The target is the DUF7768 domain-containing protein from Eubacteriales.

Target sequence: MNNKPWAYVTSAWSADRSRAKRSAKRYCRKLYEAGYTPICPLLSLPEVIDTSNADEYKDYMDMSEDMLRRSRILVVCGSAVDDTVLTDIAIANRFHVASSTMRGVLGVDKNKKEQ

Starting nanobody: EVQLVESGGGVVQPGGSLRLSCAASGFTDDIVRMYWYRQAAGIERELIASIVGDFLPKYVDSVKGRFTISRDNSENTMYLQMNSLRAEDTGLYYCASLEILSTRGGRKKKYWGQGTLVTVSS

Modelled complex:
Amino acid sequence: MNNKPWAYVTSAWSADRSRAKRSAKRYCRKLYEAGYTPICPLLSLPEVIDTSNADEYKDYMDMSEDMLRRSRILVVCGSAVDDTVLTDIAIANRFHVASSTMRGVLGVDKNKKEQ
Amino acid sequence: EVQLVESGGGVVQPGGSLRLSCAASGFTDDIVRMYWYRQAAGIERELIASIVGDFLPKYVDSVKGRFTISRDNSENTMYLQMNSLRAEDTGLYYCASLEILSTRGGRKKKYWGQGTLVTVSS
């Protein structure tokens, strides 16, 4: 039984992959500290799936969508918005997964818990 | 067919305020981003503000602090609150929206409204 709800992390990835990885780790850590199970396929799946291969890329996209569909909330992290972020928001809307920012998630949880 | 209908334009004195609205209808998928553009006479249409979902606004420097974009996702209506208006804000204001047509493949389509006129004159 998973006691921590899934928070799917989306952030801009295209400009600098190394910087994007470092940022995603920090975002996931913050969500873990806030009581969520951080879900970030962009951080993990490209390490084991060849996204330059068309069939494997399709699998990556299908797995990522399934993880988002199963999440409690989509968390948009960072200030940049690219096609990855926009696509994830569209997926979340289609499956009725709430979307917010990191600030919105951390602020709301703190306020409700402390009162 | 997606339709965008702007409203709220009018004549206002410098320093005054107006609130523009843009209602979206007829879409088949999600509208993930909406925009306000403006076009002054003799100038190309320029982006002035955008919002992703209902929670990520962005502005060009010339309107920061004076204009506030917001969106009600449940009604797919976007607003532009314009305060401290100046003569240079005069122009035709257009709403635009970005629809994502497929979760796989990420196809995008942009739609435009017809515009609403804002005149700031002393």

Every structure here was modelled, and every binding outcome is a prediction drawn from those models rather than a measurement.

The first mutant, V32F in CDR1 (numbering runs sequentially along each chain), was predicted to be a setback. The binder's valine had rested against target helix residues L86 and A90, and with phenylalanine the nanobody could not be placed reliably. The ring was probably too large to sit so close to the helix.

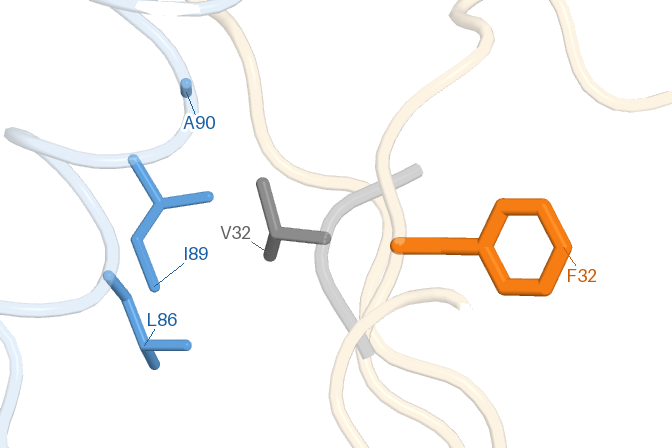
V32F is shown with target L86, I89 and A90, with the old side chain gray, the new one orange and the target residues blue. The close-ups each come from a single predicted structure, whose polar contacts are dashed; the description keeps to bonds found in a majority of the models.

T103W was tried in CDR3, and modelled binding dropped. Threonine had hydrogen-bonded to target E65 while touching I91 and R94, using both its hydroxyl and its methyl group. Tryptophan gave no trustworthy complex, perhaps because its rigid indole could not be accommodated there.

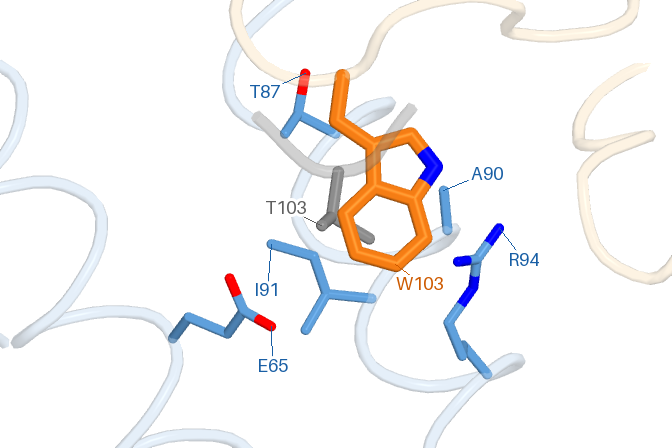
T103W is shown with target E65, T87, A90, I91 and R94.

With K108D in CDR3, predicted binding appeared diminished. The lysine had lain against target D83 and formed a salt bridge with it. No dependable pose emerged for the mutant, plausibly because the swap turned an attraction into repulsion between two carboxylates.

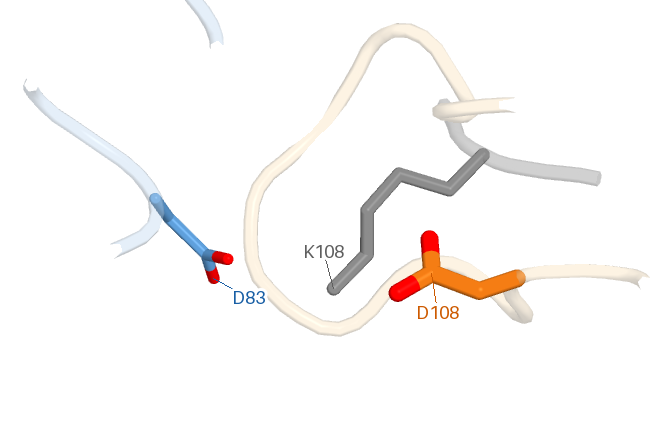
K108D is shown beside target D83.

G53N in CDR2 was predicted to be a large improvement. Glycine had made no lasting contact, whereas asparagine hydrogen-bonded to target N93, a natural partner since both amides can donate and accept. Binder V32 also traded target L86 for I89, and binder R104 gained a salt bridge to target E65. The new polar links probably seated the nanobody better, and this mutant became the running best.

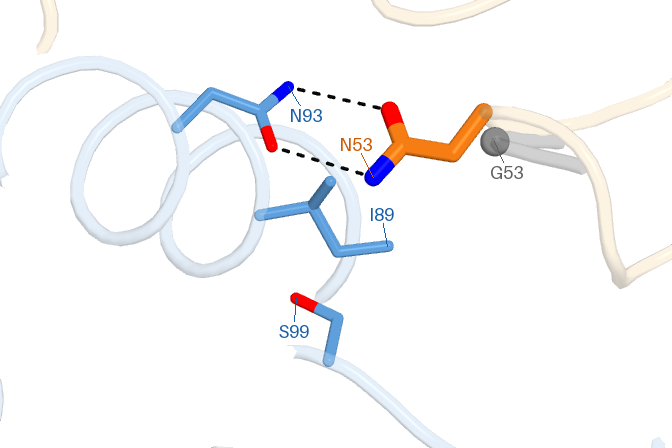
G53N is shown with target I89, N93 and S99.

K58V+T103E was tried next, and modelled binding fell sharply. Binder K58 had hydrogen-bonded to the backbone of target S79, which a valine side chain cannot do. Binder T103 lay against target T87 and I91 in the running best, but glutamate only grazed R94. A new contact between binder I100 and target L86 evidently did not compensate, and either swap could have done the damage.

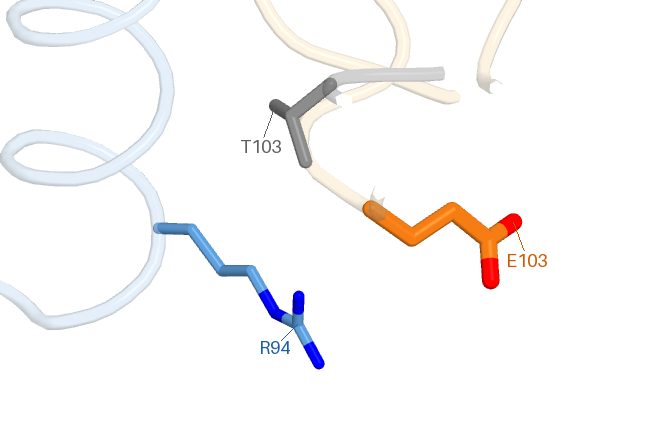
T103E is shown with target R94, with the old binder superposed on the new pose.

In the presence of R107I, predicted binding appeared essentially unaffected. Neither side chain at this CDR3 position engaged the target steadily, which may be why removing the charge mattered so little. Binder V32 lost touch with target I89, and the running best stayed as it was.

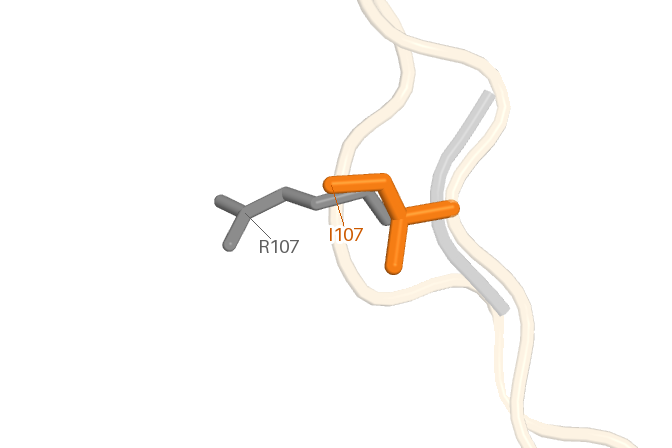
R107I is shown with no target residue near enough to draw.

F55I+R107I was a likely improvement, according to the model. In CDR2, I55 covered the same target strand residues as phenylalanine had, V76, S99, S100 and T101, while binder I107 remained uninvolved. Nearby, binder N53 gained a hydrogen bond to target S99, binder I31 made a backbone hydrogen bond to target N93, and binder V32 regained target L86. Since R107I alone had been neutral, F55I probably supplied the gain, perhaps by letting the neighbouring residues settle around a smaller side chain. Both swaps were carried forward.

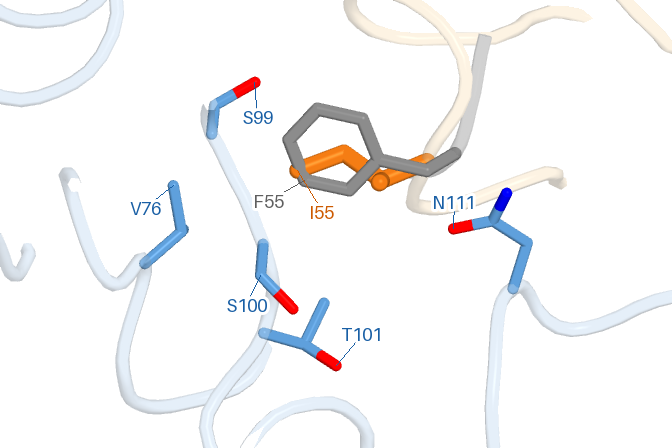
F55I is shown with target V76, S99, S100, T101 and N111.

When D29S was tried in CDR1, modelled binding held steady. The aspartate had only brushed target N93, and serine found no regular partner. Binder D30 exchanged its salt bridge to target R94 for packing and a hydrogen bond with N93, while binder I31 and V32 let go of target N93 and L86, respectively. These changes seem to have roughly cancelled, and the swap was not kept.

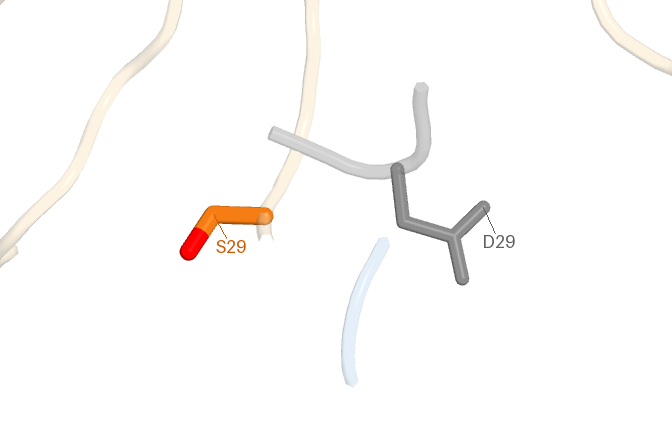
D29S is shown with the old binder superposed on the new pose and no target residue near enough to draw.

With V32M, predicted binding appeared greatly diminished. Methionine touched the same target residues as valine, L86, I89 and A90, but binder I31 lost its backbone bond to target N93 and binder V52 came off target V81. The longer side chain may have propped the surfaces apart, in keeping with the phenylalanine result.

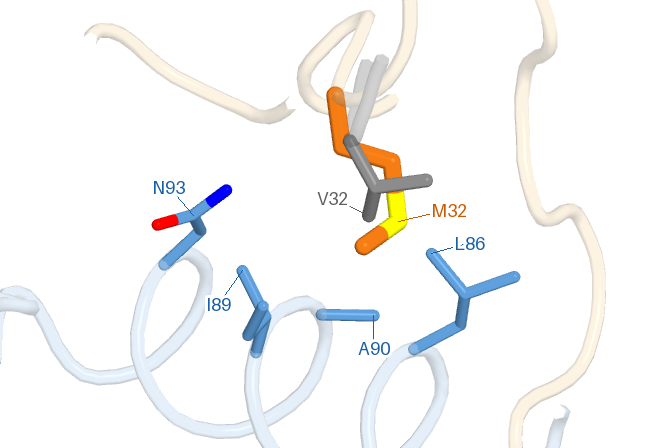
V32M is shown with target L86, I89, A90 and N93.

R33K+T103L was predicted to be a wash. In CDR1, R33 had made only glancing contact with target V81, and lysine made none that lasted. At binder position 103, leucine kept target I91 and exchanged T87 for A90 and R94. One set of packing contacts may simply have replaced another, though the two swaps could also have offset each other. Neither was retained.

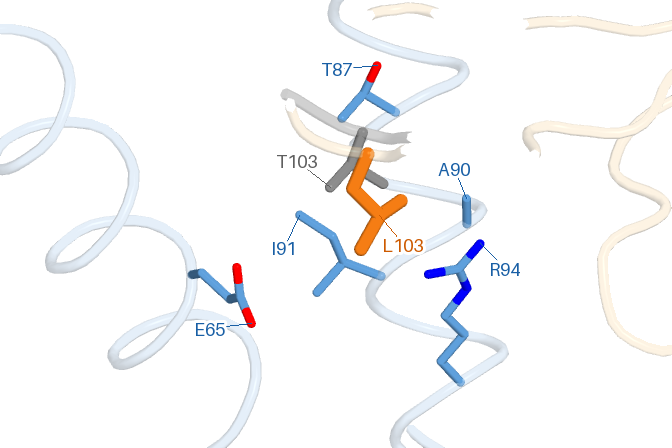
T103L is shown with target E65, T87, A90, I91 and R94.

D30Q was tried, and computed binding stayed about level. This CDR1 swap gave up the salt bridge to target R94, and the neutral glutamine lay along A90, N93 and R94 instead. That broader packing apparently made up for both the charge pair and the lost backbone bond from binder I31 to target N93. The running best kept its aspartate.

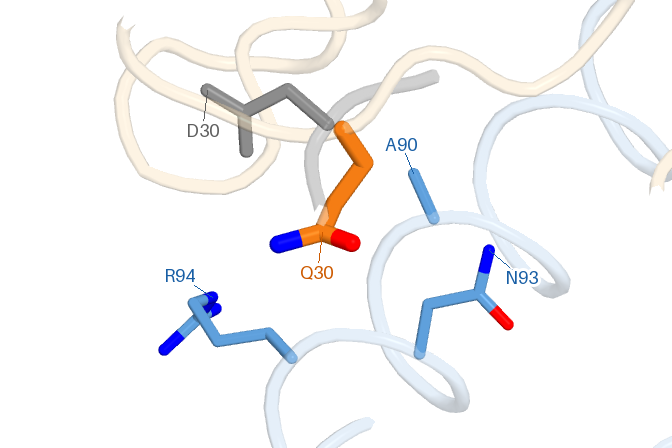
D30Q is shown with target A90, N93 and R94.

In the presence of D29N+T103Y, modelled binding appeared unchanged. The tyrosine spread across target M61, T87, A90, I91 and R94 and hydrogen-bonded to E65, so an aromatic ring could fit here. Binder N29 lost the aspartate's slight contact with target N93, and CDR1 rearranged as it had with D29S: D30 moved from target R94 to N93, and binder I31 and V32 released target N93 and L86. The wider footprint brought no net gain, and the pair was left behind.

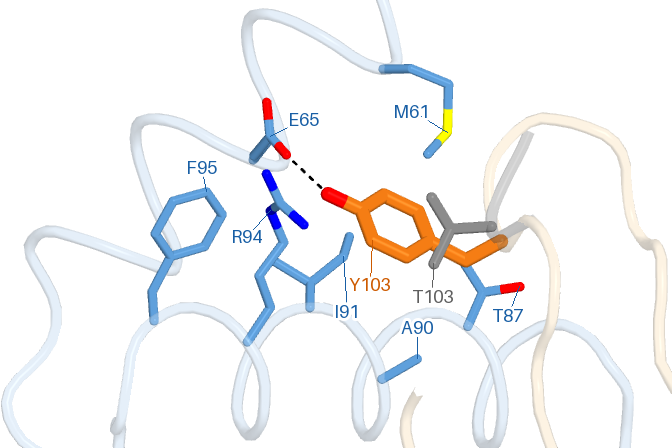
T103Y is shown with target M61, E65, T87, A90, I91, R94 and F95.

V32I was likely a setback, by the model's account. Isoleucine kept target I89 and A90 but lost L86, and the backbone bond from binder I31 to target N93 disappeared. With phenylalanine and methionine also disfavoured, this site seemed to lack room for even one more carbon than valine has.

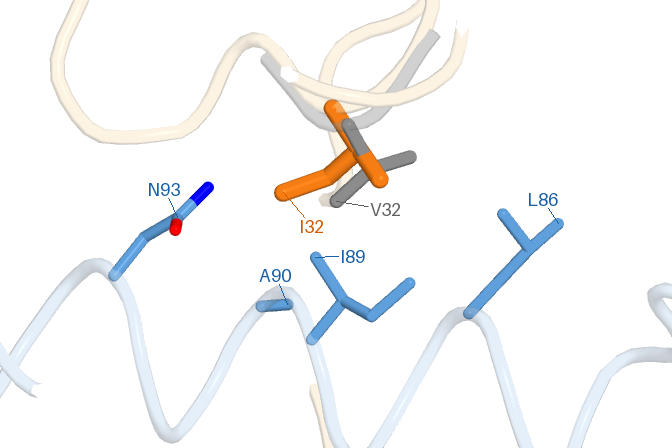
V32I is shown with target L86, I89, A90 and N93.

L101D was tried in CDR3, and predicted binding dropped steeply. The leucine had made a backbone hydrogen bond to target R94, and the mutant yielded no reliable complex. An acid near an arginine might look attractive, but a backbone bond depends on the shape of the loop, which leucine may have helped maintain. The contacts alone do not settle the cause.

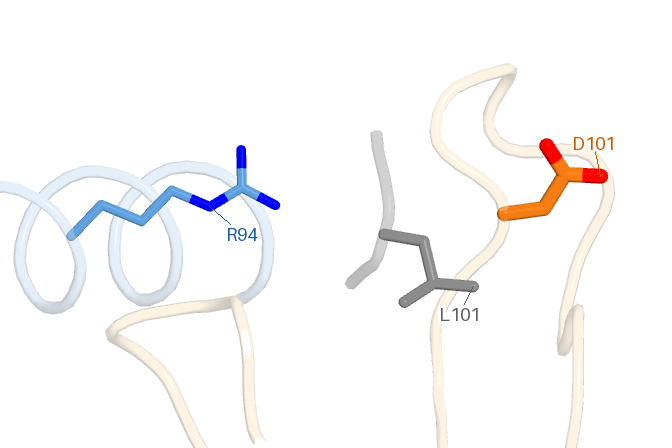
L101D is shown with target R94, with the mutant superposed on the earlier design's pose.

With P57Q in CDR2, predicted binding appeared enhanced. Neither residue held a steady contact with the target, and the only changes elsewhere were losses: binder I31's backbone bond to target N93 and binder L56's contact with target V76. The contacts therefore do not explain the gain, although replacing proline may have relaxed the backbone. The swap joined the running best.

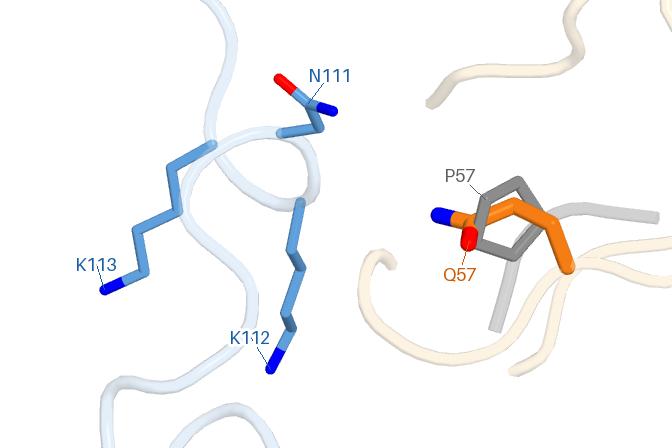
P57Q is shown with target N111, K112 and K113.

T103I was predicted to be a setback. Threonine had sat against target T87 and I91, whereas isoleucine touched A90, I91 and R94. Leucine had made those same contacts without a net penalty when paired with R33K in an earlier background, so the cost may lie in isoleucine's particular shape more than in the missing hydroxyl.

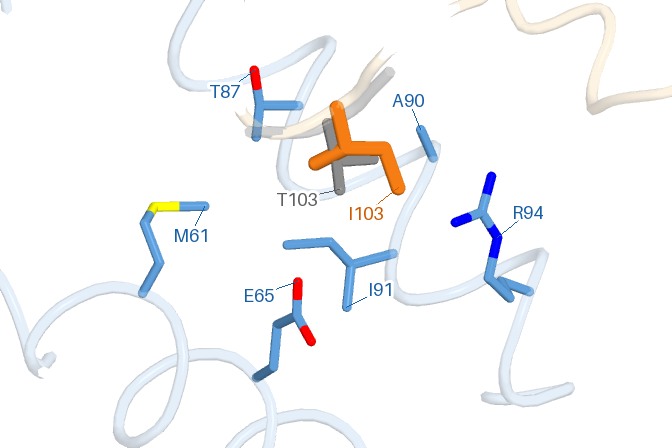
T103I is shown with target M61, E65, T87, A90, I91 and R94.

When L98Q+T103I was tried, modelled binding fell far below the running best. Isoleucine repeated its contacts, and Q98 in CDR3 skimmed target L86 just as leucine had. However, binder V52 lost target I89, and binder L101 lost its backbone bond to target R94. The drop exceeded that of T103I alone, suggesting that L98 helped support the binding loops in a way that polar glutamine could not.

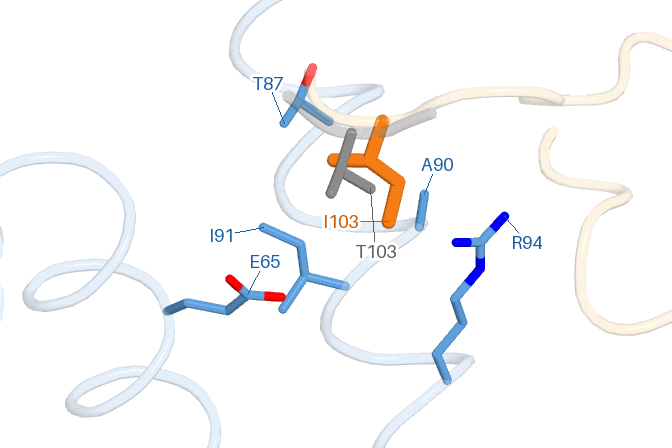
T103I, from the mutant also carrying L98Q, is shown with target E65, T87, A90, I91 and R94.

In the presence of D30S+L56Y, computed binding appeared much weaker. Serine abandoned the salt bridge to target R94. In CDR2, tyrosine kept leucine's contact with target T101, added V81 and hydrogen-bonded to the S79 backbone, apparently displacing binder K58 from it. Binder I100 and L101 also lost their backbone bonds to target R94. Releasing that arginine may have been costly, but the two swaps cannot be separated.

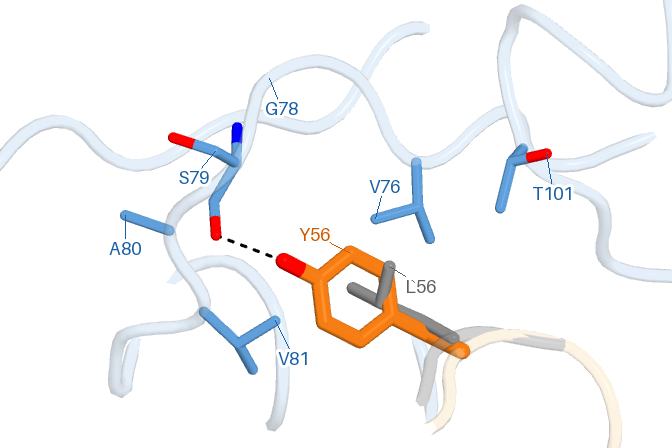
L56Y is shown with target V76, G78, S79, A80, V81 and T101.

D30G+V52D was predicted to be a major setback. Glycine forfeited the salt bridge to target R94, and the aspartate in CDR2 lost valine's contacts with target V81 and I89. The nanobody shifted, taking its R33 off target V81 and breaking the backbone bonds from its I100 and L101 to target R94. Burying a charge against hydrophobic side chains is a plausible cause, though the glycine may have contributed.

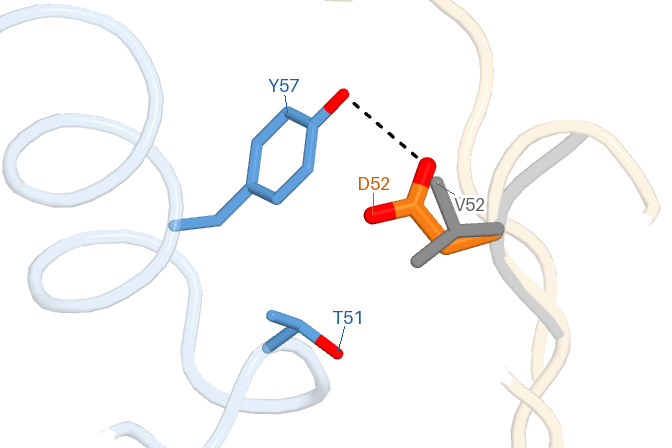
V52D is shown with target T51 and Y57, with the old binder superposed on the new pose.

The best design overall carried G53N+F55I+P57Q+R107I. It was predicted to bind far better than the starting nanobody, and its interface was modelled with confidence.

Final sequence: EVQLVESGGGVVQPGGSLRLSCAASGFTDDIVRMYWYRQAAGIERELIASIVNDILQKYVDSVKGRFTISRDNSENTMYLQMNSLRAEDTGLYYCASLEILSTRGGIKKKYWGQGTLVTVSS

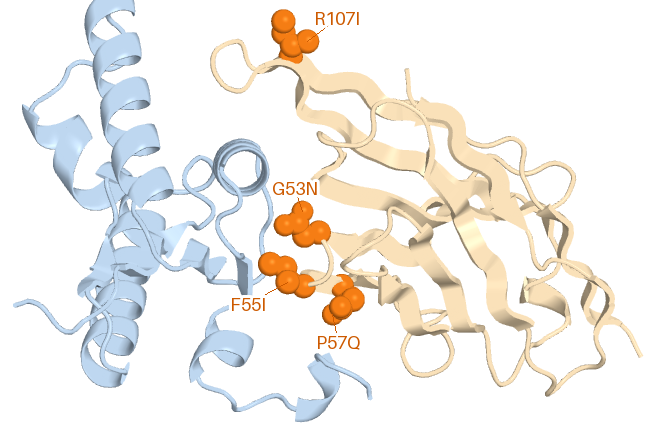
The whole final complex is shown with the target pale blue, the binder pale orange and the side chains that differ from the start as orange spheres.

Against this target, the predictions favour compact hydrophobic side chains flanked by well-placed polar ones. On the binder, that means valine at 32 against target L86, I89 and A90, valine at 52 against target V81 and I89, and isoleucine at 55 on the target's strands. Asparagine at binder position 53, bonding to target N93 and S99, gave the largest predicted gain. Glutamine was preferred to proline at 57 for reasons the contacts leave open, while position 107 seemed indifferent to its swap.

Around that core, the favoured model pairs binder K108 with target D83, binder R104 with target D62 and E65, and binder K58 with the backbone of target S79. It holds target R94 through backbone bonds from binder I100 and L101 and a salt bridge from binder D30, where glutamine served about as well. No mutant bettered threonine at 103, although leucine and tyrosine were tolerated in double swaps.

The predictions argue against enlarging binder V32, putting aspartate at 101 or 108, or placing tryptophan or isoleucine at 103. Less directly, since the evidence came from paired swaps, they also favour keeping binder V52 and L98 hydrophobic and leaving binder K58's hydrogen bond undisturbed.